A phenylalanine on one of the target's strands lay at the centre of this site, flanked by aliphatic side chains and bordered by acidic and amide groups. The target was a DUF6916 domain-containing protein from Sphingomonadales, and the binder was a helical minibinder of 79 residues. All structures and binding outcomes described here came from computation, and none was measured.

Target sequence: MSDLTVDDFAVGEDYSVGAAEGLVLHLDLVQPLPQAVREGGGFRLEFVGPTAPVLPQAIYALSRDGEQRDIFLVPVARDARGVRYEAIFN

Starting binder: QRFAGLSKEEKERVLEELYREVREKLKRRAGLPADKKDQILGHAQHTLEEGKEDLKAGKPPESHEESYERLLELIRALQ

Structure prediction before any mutation:
Amino acid sequence: MSDLTVDDFAVGEDYSVGAAEGLVLHLDLVQPLPQAVREGGGFRLEFVGPTAPVLPQAIYALSRDGEQRDIFLVPVARDARGVRYEAIFN
Amino acid sequence: QRFAGLSKEEKERVLEELYREVREKLKRRAGLPADKKDQILGHAQHTLEEGKEDLKAGKPPESHEESYERLLELIRALQ
């Protein structure tokens, strides 16, 4: 039942990570993927989290406003400002 | 194992083979819902495309070596 679209995500909002007490990821970027075969168009999300801990690639339960979604996240960058994670809907 | 020493064409074939291995492991994975498999496969495909573009653009090897490592990590996670 997972017809996730770009409208299910709000740029500039914070998401709680269900199994990680107090860990919040900030949705910083939504980027269209025009070559994707996904109905309604593909999209790419970038989340920013704290410098530590670094979440390994896995499926995480991300929550906002009482709604939870299982999202596959991959860490793709790390610097003094934090860790960036990518989710791809292709 | 020695991805860095391969030619451009060999690197592309290796990346494509790793992508196919991710696809095959996802196909056989029981207990993972189709939408989660689609997310993982979509990420693998994006990683492959970035690696191939970086090779064609002649970027420093760090960029496509990262693509190689990410695909390997996906395969390892799907063991």

That phenylalanine was target F72. In the starting model, binder helix 2 lay across the strands, with Q39 hydrogen bonding to the backbone of target D70 and F72, I40 resting on F72, and H43 contacting F72, V74, E86 and I88. Helix 3 reached target Q57, F72 and V76. Each mutant was compared with the parent sequence, meaning the best design up to that point.

## A77->Q

On this prediction, A77->Q made binding stronger. The alanine, on binder helix 3, had only grazed Q57 in a target loop. Glutamine hydrogen bonded to both the backbone and the side chain of Q57, so the gain probably came from a longer, polar residue reaching this edge of the site. The mutant became the parent sequence.

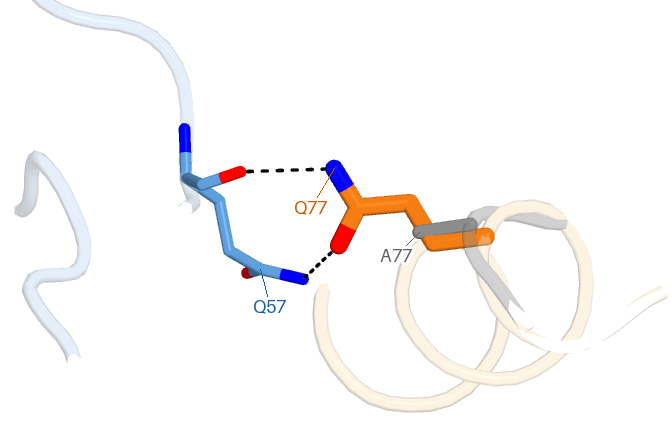
A77->Q beside target Q57, with the old side chain in gray, the new one in orange and the target's residues in blue. The close-ups each come from a single predicted structure, whose polar contacts are dashed; some don't hold up in repeat predictions, and the text doesn't count them.

## E66->N

Next to the parent sequence, the E66->N mutant was predicted to bind about equally well. The glutamate on helix 3 had made only marginal contact with target V76, and asparagine made no lasting contact. Neither the charge nor the extra length seemed to matter much here, and E66 stayed.

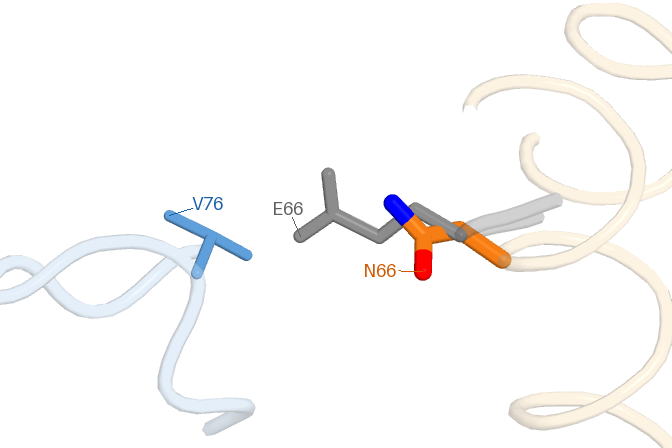
E66->N near target V76.

## E73->K

The replacement E73->K helped binding in the model. Both side chains lay against target Q57 from helix 3, while binder L74 lost its own contact with Q57, so the contacts did not explain the gain. The target carries more acidic than basic residues, and reversing the charge may have suited it while preserving a long side chain beside Q57. K73 was carried forward.

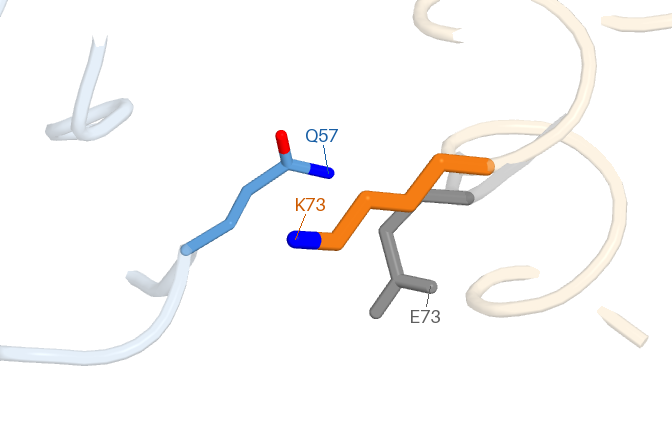
E73->K beside target Q57.

## E49->A

With E49->A, predicted binding held roughly steady against the parent sequence. This position on helix 2 had no persistent contact with the target as either glutamate or alanine. Removing an acid outside the interface apparently offered little, and the replacement was dropped.

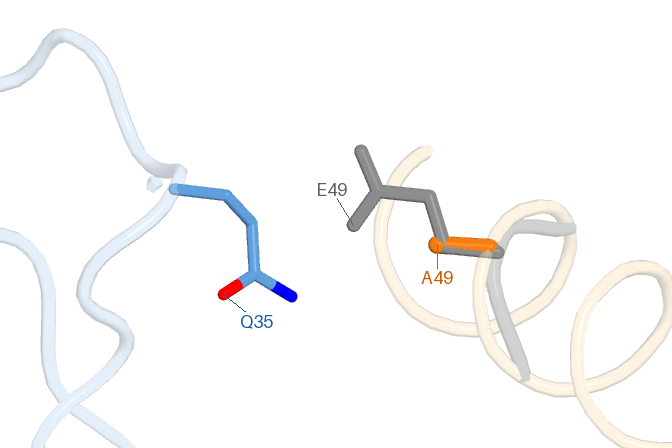
E49->A, shown with target Q35.

## K73->A

By the model's estimate, K73->A weakened binding. Lysine had rested against target Q57, whereas alanine scarcely reached it. The replacement removed both the positive charge and the methylene chain that provided the contact, and either loss could have contributed. The parent sequence kept K73.

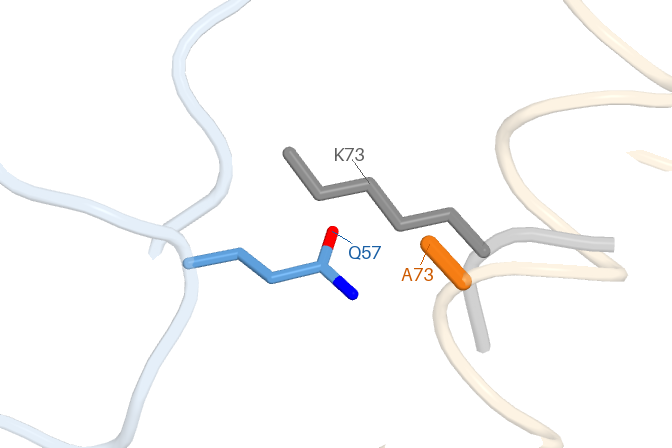
K73->A beside target Q57.

## I40->P, E66->D, R70->N and K73->A

Compared with the parent sequence, the mutant combining I40->P, E66->D, R70->N and K73->A was expected to bind far worse. The model could not place it reliably, so its contacts were unknown. In the parent, binder I40 had covered target F72, R70 had touched V76 and formed a salt bridge with E86, K73 had met Q57, and E66 had no stable partner.

Proline lacks the backbone NH that a helix needs, making it a plausible source of damage within helix 2. However, K73->A was already unfavorable alone, and the other effects could not be separated. None of these replacements was kept.

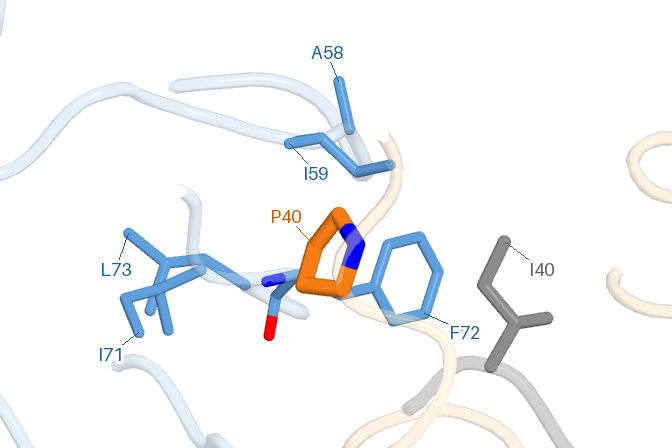
I40->P with target A58, I59, I71, F72 and L73, the mutant laid onto the earlier design's pose.

## R70->H

Taken alone, R70->H hurt predicted binding. Arginine had extended from helix 3 to lie on target V76 and pair with E86. The shorter, mostly neutral histidine did neither, and only brushed Q57 and V74. Binder H43 gained a hydrogen bond to E86, but this evidently did not compensate. The position seemed to need arginine's reach, its charge or both, and R70 stayed.

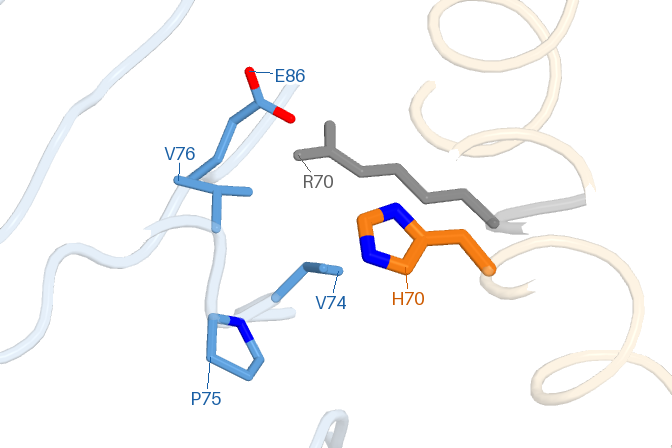
R70->H with target V74, P75, V76 and E86.

## H43->F

For H43->F, computed binding deteriorated sharply from that of the parent sequence. Histidine had occupied the middle of the interface, against target F72, V74, E86 and I88. With phenylalanine the binder adopted a different pose, in which residue 43 met A58, I59 and F72.

A phenyl ring might look suited to such hydrophobic neighbors, but it cannot hydrogen bond to the carboxylate of E86. The smaller, polar imidazole probably fitted this mixed surface better. H43 was retained.

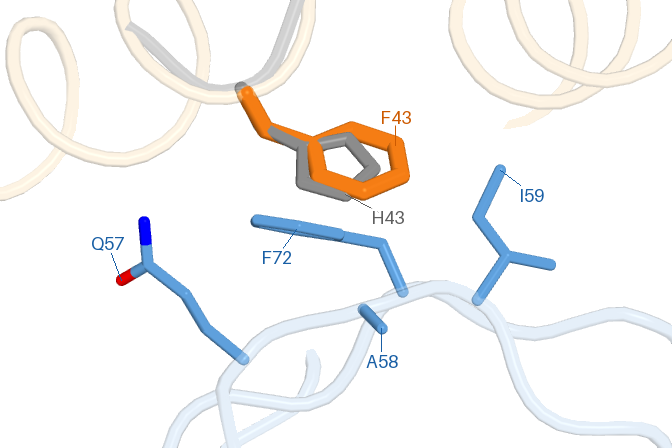
H43->F with target Q57, A58, I59 and F72, the old binder laid onto the new pose.

## Q39->N, I40->M, G42->P and E66->D

On this prediction, Q39->N, I40->M, G42->P and E66->D together made binding much weaker. Binder Q39 had hydrogen bonded to the backbone of target D70 and F72, whereas the shorter asparagine bonded to that of F72 and I88. M40 touched I59 as well as F72. P42 pressed on F89 and N90 and made a backbone hydrogen bond to N90, where glycine had hardly touched the target. D66 remained out of contact.

Elsewhere, binder D38 gained contact with target I59, while K36 lost I59 and D70, including its salt bridge. The pattern suggested that helix 2 had shifted, perhaps distorted by proline, although no replacement could be blamed individually. The mutant was set aside despite its new contacts.

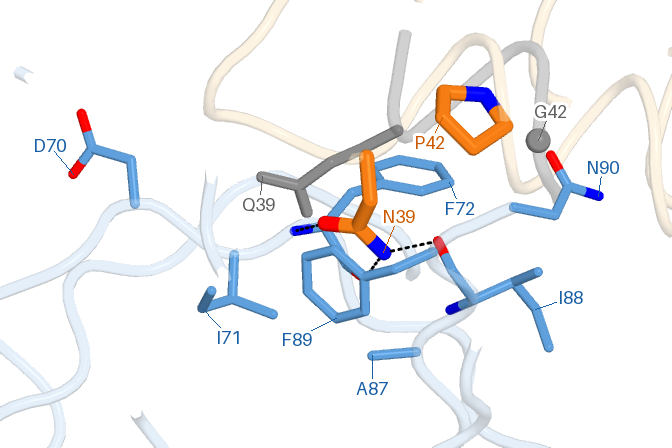
Q39->N and G42->P with target D70, I71, F72, A87, I88, F89 and N90.

## Q39->V, I40->F, Q45->L and L74->R

Beside the parent sequence, the mutant carrying Q39->V, I40->F, Q45->L and L74->R was predicted to bind far worse, and no trustworthy pose emerged. Binder I40 and L74 had both rested on target F72, Q39 had bonded to the target backbone, and Q45 had only skimmed N90.

Valine cannot make glutamine's side-chain hydrogen bonds, phenylalanine might have crowded F72, and arginine put a charge where a hydrophobic residue had been. Any of these could have contributed. The parent sequence was unchanged.

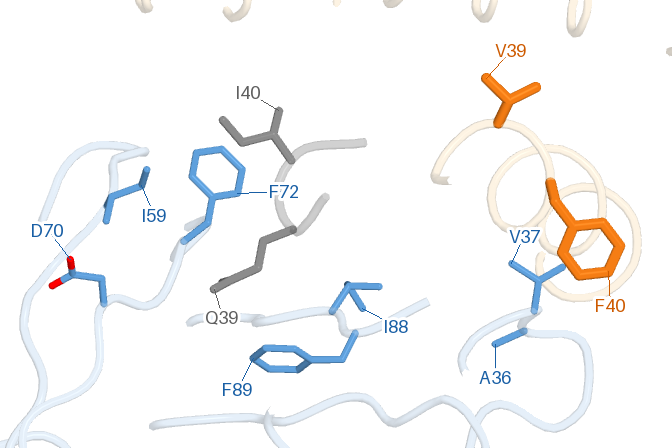
Q39->V and I40->F with target A36, V37, I59, D70, F72, I88 and F89, the mutant laid onto the earlier design's pose.

## K36->M

The replacement K36->M helped modelled binding. Lysine on helix 2 had lain against target I59 and D70 and formed a salt bridge with D70. Methionine kept both contacts without the bridge, and binder D35 gained contact with target S2. An exposed salt bridge often yields little once the cost of shedding water is paid, and an uncharged side chain may have been a better neighbor for I59. M36 entered the parent sequence.

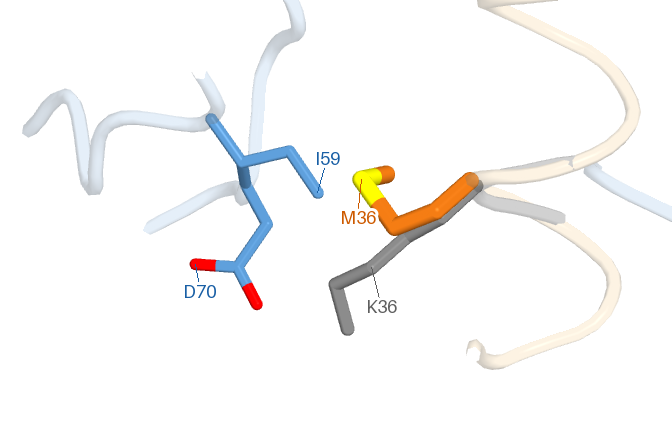
K36->M with target I59 and D70.

## K73->E

With K73->E, predicted binding fell far below that of the parent sequence. Restoring the starting glutamate left only a glancing contact with target Q57, where lysine had packed against it. Since alanine had also been worse than lysine, and glutamate had lost out in both comparisons, the likeliest reading was a preference for a long, positive side chain. No salt bridge accounted for this, so any charge effect was presumably longer in range. K73 remained.

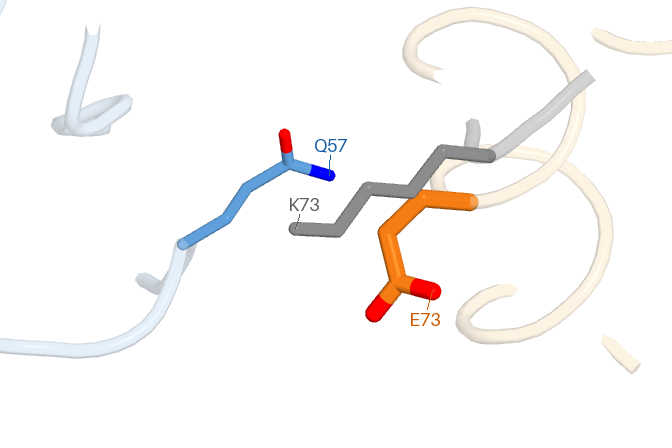
K73->E beside target Q57.

## E12->I, M36->H, H46->Y and S63->K

According to the model, E12->I, M36->H, H46->Y and S63->K together made binding weaker. Locally, the changes on helix 2 looked favorable. H36 kept contact with target I59 and D70 and added a hydrogen bond to D70, while Y46 extended beyond I88 to L33 and R44. Positions 12, on helix 1, and 63, on helix 3, had no sustained target contact before or after.

Binder Q39 and L71 gained contact with target F72, but K73 and Q77 lost their hold on Q57, and binder D35 came close to the like-charged D70. Those setbacks may have outweighed the gains, though their cause was not isolated. The mutant was not carried forward.

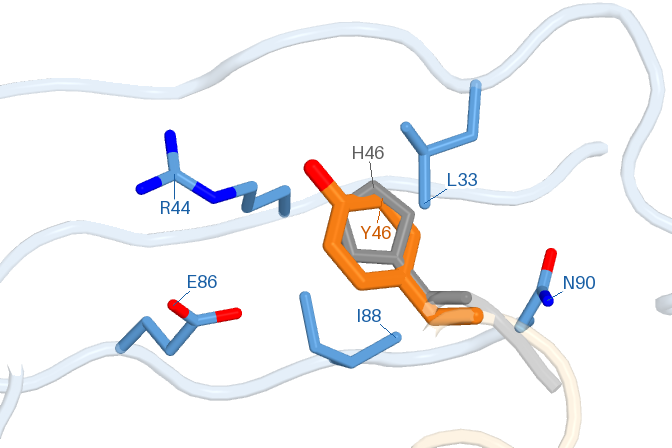
H46->Y with target L33, R44, E86, I88 and N90.

## G42->H

Relative to the parent sequence, the G42->H mutant was expected to bind much worse. Glycine on helix 2 had been barely in contact with target I88 and N90. Histidine lay against both and hydrogen bonded to the N90 backbone, and binder L74 regained Q57. These added contacts did not explain the loss. Possibly the ring was too bulky for a place where the helix passed close to the target's C terminus. G42 stayed.

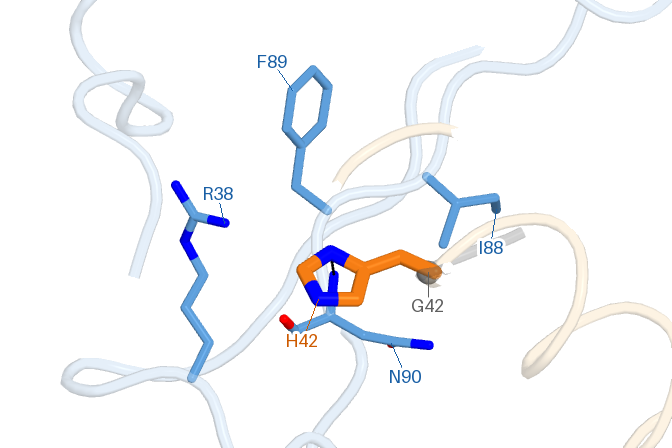
G42->H with target R38, I88, F89 and N90.

## M36->H, G42->A, H46->Y and L74->M

The combination of M36->H, G42->A, H46->Y and L74->M helped predicted binding. H36 again touched target I59 and hydrogen bonded to D70, and Y46 spread over L33, R44, E86 and I88. A42 settled against I88 and N90, while M74 took over leucine's contact with F72. Binder H43 also gained a hydrogen bond to E86, and R70 reached V74.

Alanine favors a helix more than glycine does, and its methyl group may have filled a gap too small for histidine. H36 and Y46 had also appeared in a weaker mutant, this time faring better with different partners and with the Q57 contacts intact. No single replacement could take the credit, and all four entered the parent sequence.

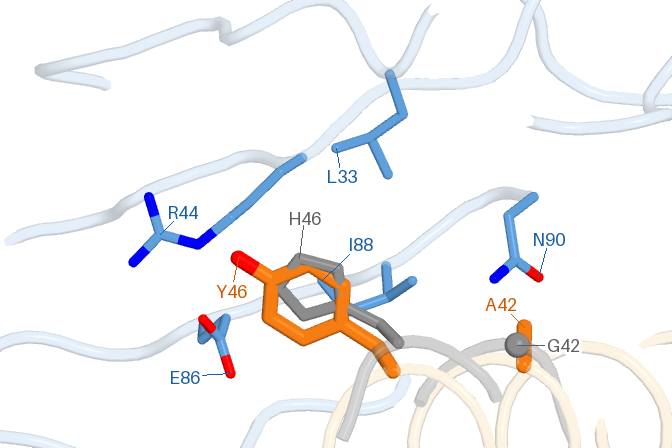
H46->Y and G42->A with target L33, R44, E86, I88 and N90.

## Q77->R

For Q77->R, computed binding stayed about level with the parent sequence. Arginine gave up glutamine's hydrogen bonds to target Q57 and only lightly touched Q57 and A58. Those bonds were therefore apparently dispensable in this background, perhaps because a long, positive side chain compensated near an acidic target. With no clear gain, Q77 was kept.

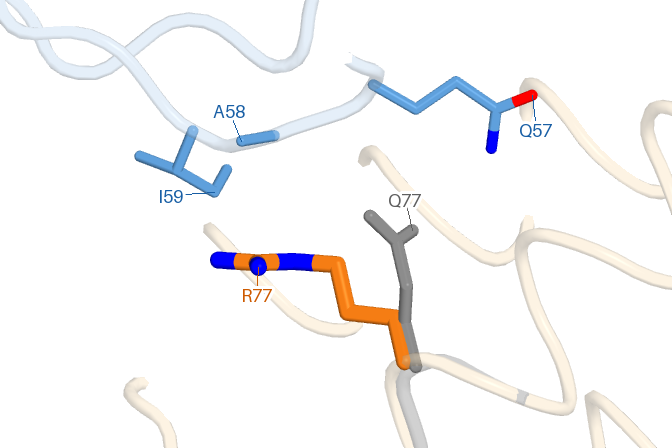
Q77->R with target Q57, A58 and I59.

## M74->A

On this prediction, M74->A made binding weaker. Alanine still touched target F72, and helix 3 found new contacts, with binder L71 on F72, L78 on A58 and a backbone hydrogen bond from R70 to Q57. However, R70 left target V74 and V76, and H43 lost its hydrogen bond to E86. The larger side chain had probably acted as a spacer that held helix 3 in position over F72. M74 was retained.

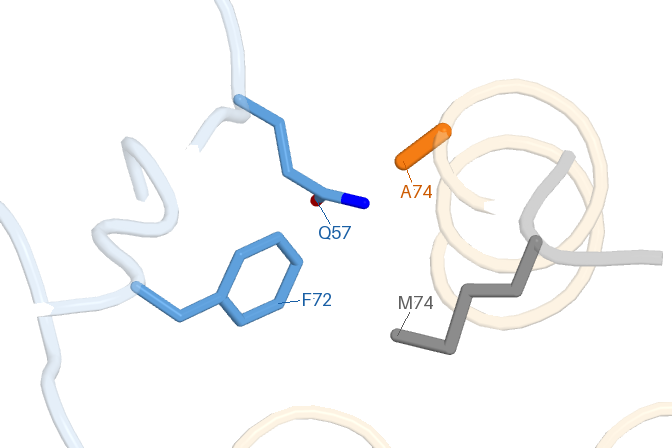
M74->A with target Q57 and F72, the old binder laid onto the new pose.

## The best design and what the site favored

The best design carried K36->H, G42->A, H46->Y, E73->K, L74->M and A77->Q relative to the start. It was predicted to bind far better than the starting binder, with a confidently modelled interface.

Final binder: QRFAGLSKEEKERVLEELYREVREKLKRRAGLPADHKDQILAHAQYTLEEGKEDLKAGKPPESHEESYERLLKMIRQLQ

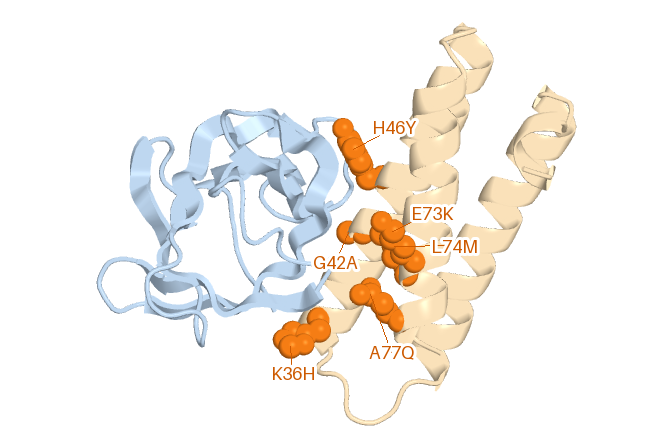
The whole final complex, with the target in pale blue, the binder in pale orange and the side chains that differ from the start as orange spheres.

The predictions favored a core in which binder I40 and a sizeable hydrophobic residue at 74 covered target F72, Q39 bonded to the strand backbone, and H43 bridged the hydrophobic patch and E86. Q39 and I40 were only replaced in combinations, so their roles rested mainly on their contacts. On helix 3, the model preferred arginine at 70 over target V74 and V76, lysine at 73 beside Q57, and a long polar residue at 77. On helix 2, it favored an uncharged residue at 36 against I59 and D70 and a small one at 42. Tyrosine at 46 widened the interface, though its own benefit was never isolated.

The predictions argued against phenylalanine at 43, bulk at 42, histidine at 70, an acid at 73 and trimming 73 or 74 to alanine. Both mutants with proline in helix 2 also fared very poorly, while single replacements at 49 and 66 made little difference. Throughout, added contacts did not guarantee better predicted binding, which seemed to depend on keeping both helices seated around F72.